User: The target is the protein component of ribonuclease P from Gammaproteobacteria: MLTPKNFSFVFDKAIPAVSNHITILARHNELETARLGITVPKKKVKNATDRNTIKRIIRESFRLRRHQLPNVDIIVIAKQGIGQLDNQEMVVQLEKLWRKLTNRCNQSAS

The starting design is an 86-residue minibinder: DEEEYIEELERKYRKEAENVARKYLIEEVGLKDDKKWKFKVGALPDPDNEAIGFAITVAVPSPKGPRRFHLVLKKGKGPVDVYFEV

Co-folded model of the target and the binder:
């Protein structure tokens, strides 16, 4: 999992993948695996239990896809409206974003 | 070409992005304006929505060392999409 210092690293030169409710930023790392950081802002999702559920869904989606991802440090950022999605809708959006991110990262690495 | 395009967007909109971030940190976060703030601006093109976003890092001097804020902005829409302090 990423630390706050790693968030700055990604932010400085990010490759984005964006939906209406989720922004994913990524940057190639020097490791042999992808790493995940998650931000669910309190202003966007006030209920702590809901924030924890959203983080869990994101972590599980990442875990299932991790071996197919490039070697990037990733920030997943929840945006306004994410709390209105049911869990299945969130998983579908995440899967689309993982594919988009992978395509963009692979082209950037070439 | 992509790198060159991104650099062009950053150059073109850097000042606007800095101004939006500065205003937000003063008005919504309550920071005191200062000439010593340092900005790093990166363009975030979004071909799916034809929108141009910006990732901004602001280093704010304080007695305990620099405080760092990260913001994501959308050009032309005004509001900060995301912010957090590291």
């Amino acid at each position: 999992m990423l630390t706050p210092k790693n968030f700055s690293f990604v932010f400085d030169k990010a490759i984005p993948a964006v939906s209406n409710h989720i922004t994913i930023l990524a940057r190639h790392n020097e490791l042999e695996t992808a790493r995940l950081g998650i931000t669910v802002p309190k202003k966007k999702v006030k209920n702590a239990t809901d924030r924890n559920t959203i983080k869990r869904i994101i972590r599980e989606s990442f875990r299932l896809r991790r071996h197919q991802l490039p070697n990037v440090d990733i920030i997943v950022i929840a945006k306004q409206g994410i709390g209105q999605l049911d869990n299945q809708e969130m998983v579908v959006q995440l899967e689309k974003l993982w594919r988009k991110l992978t395509n963009r990262c692979n082209q950037s690495a070439s | 070409d992509e790198e060159e395009y991104i650099e062009e967007l950053e150059r073109k909109y850097r000042k606007e992005a800095e101004n939006v971030a500065r205003k937000y940190l003063i008005e919504e976060v309550g920071l005191k304006d200062d000439k010593k703030w340092k900005f790093k601006v990166g363009a975030l093109p979004d071909p799916d929505n034809e929108a141009i976003g910006f990732a901004i890092t602001v280093a704010v001097p304080s007695p305990k060392g620099p405080r760092r804020f990260h913001l994501v902005l959308k050009k032309g829409k005004g509001p900060v999409d995301v912010y957090f302090e590291v």

Where do they meet?

Reply: The binder's sheet covers target F7, S8, F11 and D12 on a helix, along with target P16, L25 and I77 on nearby strands. Target K79 and K100 offer charged partners. All structures here are predicted, and every effect on binding is a model's judgment of the interface rather than a measurement. Residues belong to the binder unless I assign them to the target.

User: What does a trial of P45I, A55Y, T57V and Y83W do?

Reply: All are strand positions. A55 rests on target F11, while P45 grazes target P16 and R104, T57 target F11 and D12, and Y83 target K43. The set is strongly disfavored by the calculation, and no reliable pose emerges. Tyrosine may crowd position 55, but no single edit can be blamed.

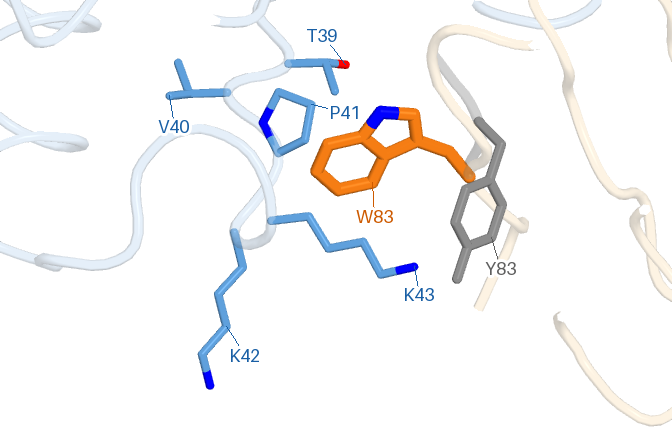
Y83W overlaid on the earlier pose near target P41 and K43, with the old side chain gray, the new one orange and target residues blue. Dashes in these pictures mark polar contacts in a single prediction; the discussion ignores those that don't recur across predictions.

User: And K40R?

Reply: K40, on the first strand, forms a salt bridge with target D12. The variant scores below the start, which remains the running best. Its placement is uncertain, and since arginine keeps the charge, the cause is unclear.

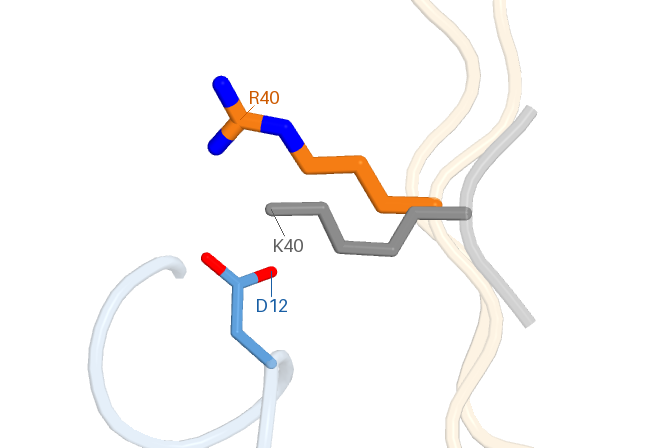
K40R overlaid on the earlier pose beside target D12.

User: What about H70Y?

Reply: H70, on the third strand, lies against target S8 and F11 and hydrogen-bonds to that serine. Computed binding goes up sharply, so Y70 is carried forward. Tyrosine retains those contacts and adds target F7, while D81 gains a hydrogen bond to target T23. The larger ring probably covers the aromatic patch more fully.

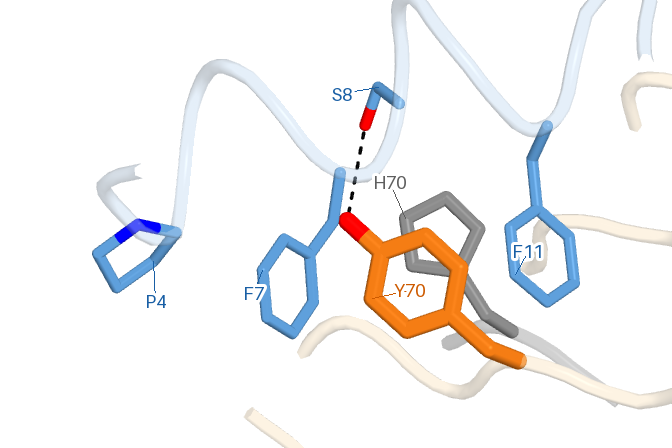
H70Y with target P4, F7, S8 and F11.

User: How do K40L, Y70W, Y83R and F84V fare together?

Reply: K40 pairs with target D12, and Y70 covers target F7, S8 and F11. On the fourth strand, Y83 brushes target P41 and K43, and F84 nestles among target F7, F11, T39 and I77. This trial scores far below the running best and cannot be placed with confidence. Losing a charge while reshaping two aromatic contacts may be too much.

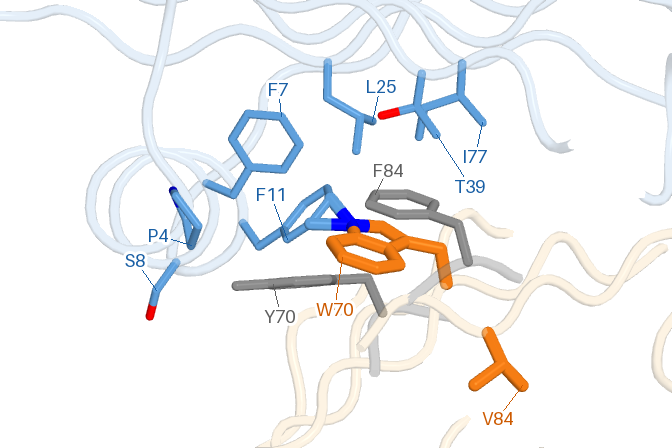
Y70W and F84V near target F7, S8, F11, T39 and I77.

User: What happens with E28D, L44Y, V82W and V86L?

Reply: E28, in the helix, skims target K43. In the sheet, L44 meets target A14, P16 and L25, and V82 meets target I77 and K79. The terminal V86 touches target P4 and F7. The combination is predicted to be very damaging. There is no dependable pose, perhaps because three enlarged side chains no longer fit.

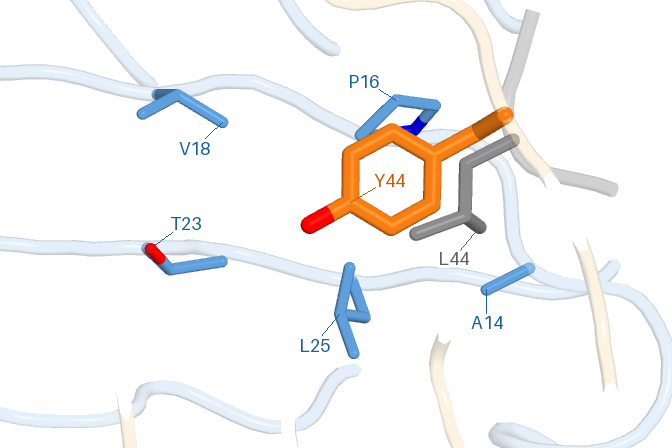
L44Y near target A14, P16 and L25.

User: And D48Q, D81E, V82I and F84Y?

Reply: Loop residue D48 pairs with target K100, and D81 pairs with target K79 while hydrogen-bonding to target T23. V82 and F84 make the hydrophobic contacts already described. Computed binding goes down steeply, leaving the pose unresolved. A lost salt bridge or a hydroxyl buried at position 84 could contribute, but neither is isolated.

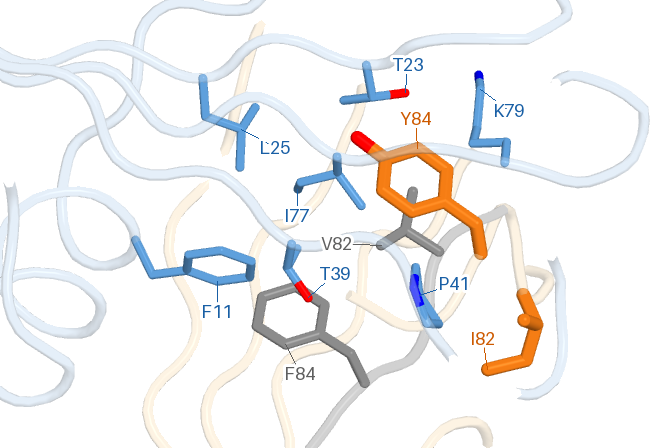
F84Y and V82I overlaid on the earlier pose near target F11, T39, I77 and K79.

User: What does A55L do?

Reply: A55, on the second strand, sets its methyl group against target F11. Leucine is predicted to diminish binding greatly. No trustworthy pose results, as with the set containing A55Y, which suggests there is room for only a small side chain.

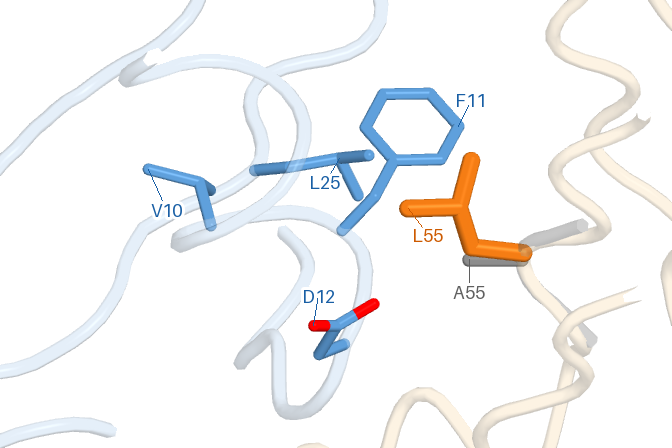
A55L overlaid on the earlier pose near target F11 and L25.

User: How about K40E?

Reply: K40 still supplies the salt bridge to target D12. Reversing its charge is heavily disfavored by the calculation. The binder has no settled position, plausibly because two carboxylates would repel each other.

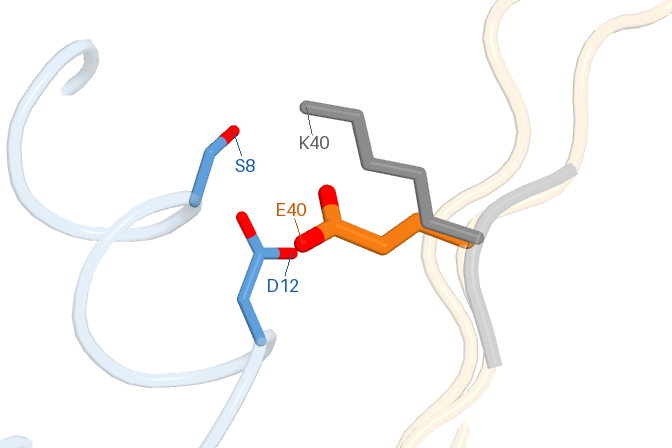
K40E overlaid on the earlier pose near target S8 and D12.

User: What does K40R do now that Y70 is present?

Reply: It replaces the same lysine facing target D12. This time it is predicted to be advantageous, and R40 joins Y70 in the running best. Arginine keeps the salt bridge, though D81 loses its hydrogen bond to target T23. The contacts do not explain the reversal. Perhaps Y70 steadies the interface enough for arginine's broad charged group to help.

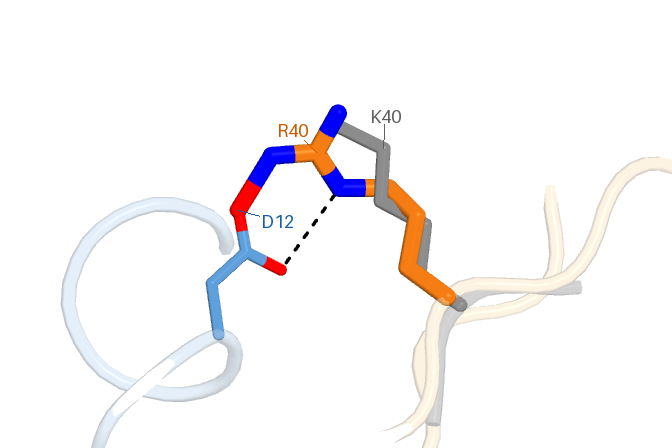
K40R beside target D12.

User: And I26V?

Reply: I26 sits in the helix without lasting target contact. The edit is predicted to be tolerated but brings no gain, so it is not kept. Valine also stays clear of the target, which probably explains the indifference.

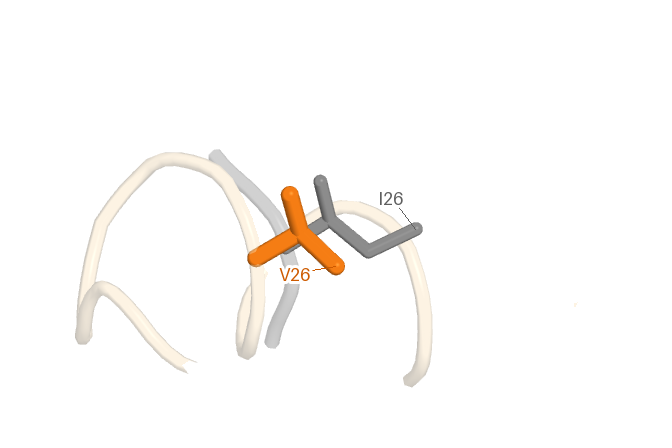
I26V, with no target residue close enough to draw.

User: What about G42L, I56F, R68G and L71I?

Reply: These strand residues make only glancing contacts: G42 with target F11 and D12, I56 and L71 with target F11, and R68 with target S8. The variant scores far below the running best and lacks a credible pose. Added bulk might obstruct the target helix, or the new glycine might weaken the sheet.

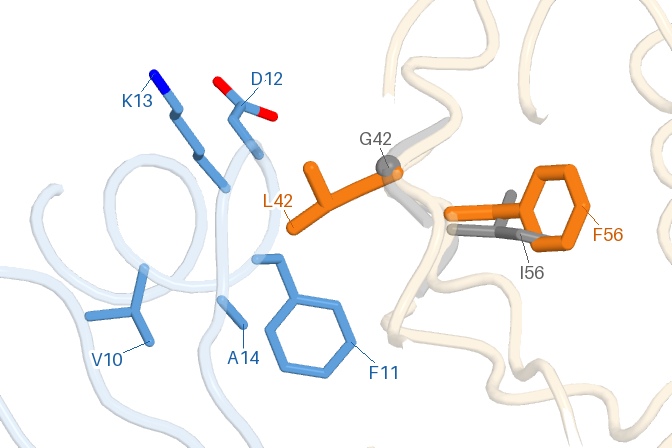
G42L and I56F overlaid on the earlier pose near target F11, D12 and A14.

User: How does P45Y fare?

Reply: P45 lightly touches target P16. Computed binding is essentially unchanged, and the running best stands. Tyrosine makes the same faint contact, so its ring apparently finds little to cover.

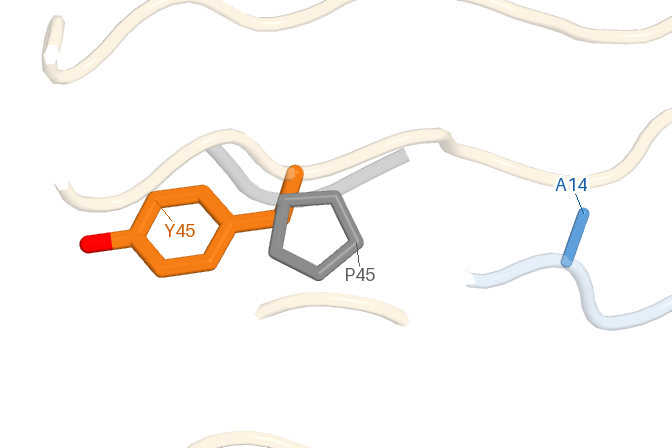
P45Y near target A14.

User: And R14K?

Reply: R14 is a helix residue with no persistent partner on the target. The variant scores about level with the running best and is set aside. Lysine keeps the charge and likewise finds no partner, consistent with a position outside the interface.

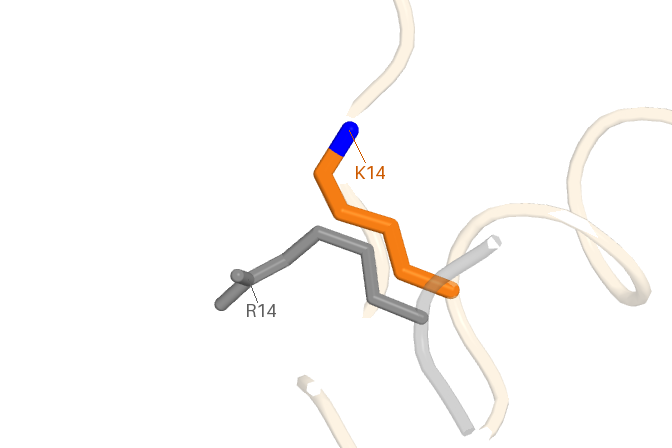
R14K, with no target residue near enough to show.

User: What does Y70L do?

Reply: Y70 lies across target F7, S8 and F11, with a hydrogen bond to the serine. Leucine is predicted to be highly damaging, so tyrosine stays. L70 still reaches both target phenylalanines but loses target S8 entirely. Hydrophobicity alone seems insufficient: the ring, the hydrogen bond or both appear to matter.

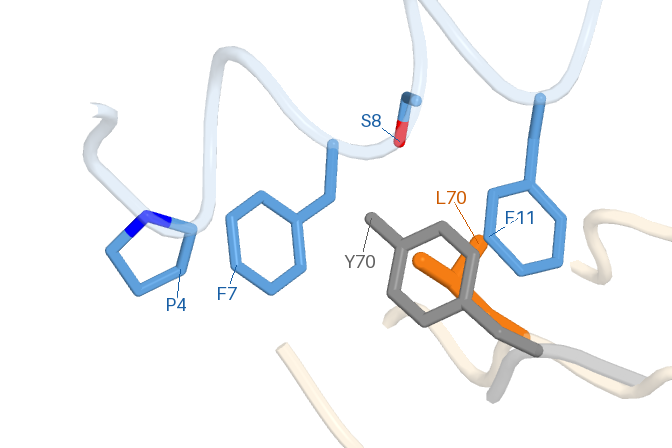
Y70L with target P4, F7, S8 and F11.

User: What about P47D?

Reply: P47, in a loop, just grazes target R104. The calculation is neutral on this edit, and proline is retained. D47 forms a salt bridge with target K100 and P45 settles against target P16, but D46 loses its salt bridge with target R104. The gains and the loss may cancel.

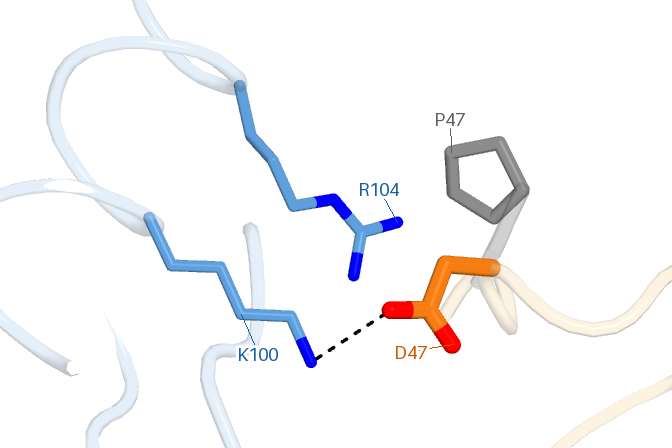
P47D with target K100 and R104.

User: And G42S, P45Y, G78L and V82I?

Reply: G42 skims target F11 and D12, P45 skims target P16, loop residue G78 has no stable contact, and V82 rests on target I77 and K79. The set is predicted to boost binding, and all four edits are kept.

S42 now lies against target D12 and hydrogen-bonds to its backbone, I82 extends its packing to target T23, and D46 gains packing against target R104. Y45 remains marginal, and L78 has no steady partner. Serine and isoleucine are plausible contributors because each adds contact with little bulk. Neither is tested alone, however, and V82I also appears in a strongly disfavored set.

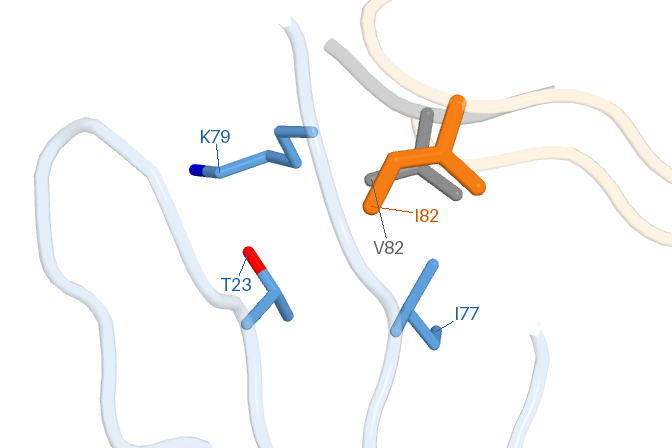
V82I with target T23, I77 and K79.

User: Which design is best overall?

Reply: The one carrying K40R, G42S, P45Y, H70Y, G78L and V82I, which scores far above the start and has a confidently predicted interface: DEEEYIEELERKYRKEAENVARKYLIEEVGLKDDKKWKFRVSALYDPDNEAIGFAITVAVPSPKGPRRFYLVLKKGKLPVDIYFEV

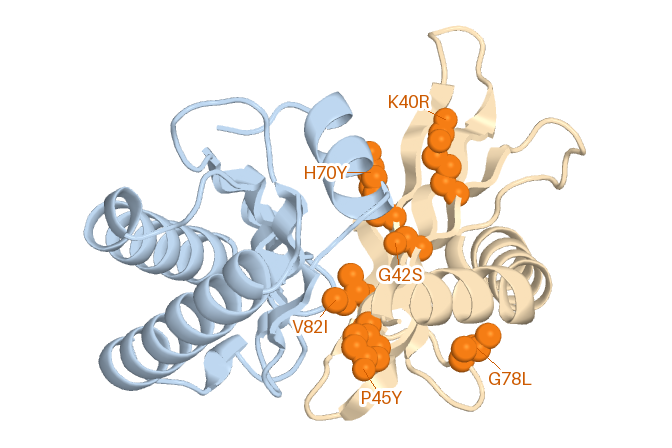
The final complex, with the target pale blue, the binder pale orange and side chains that differ from the start as orange spheres.

User: What does this target want from a binder?

Reply: The predictions favor a sheet fitted closely around target F7 and F11. Tyrosine at 70 is the clearest preference, combining aromatic packing with hydrogen bonds to target S8 and, in the final model, the backbone of target P4. A small A55 and hydrophobic V72, F84 and V86 complete that patch, while L44, I52 and I82 cover the target's strands.

Around this core, the models favor complementary charges: R40 against target D12 when Y70 is present, E3 against target K13, D81 against target K79, and D46 and D48 against target R104. A small polar S42 reaches the target backbone. Many of these roles rest on modelled contacts rather than single edits.

The calculations argue against an acid at 40 and leucine at 55 or 70. With less certainty about individual edits, they also discourage adding large side chains at several sheet positions together. Conservative helix edits away from the target offer no predicted gain.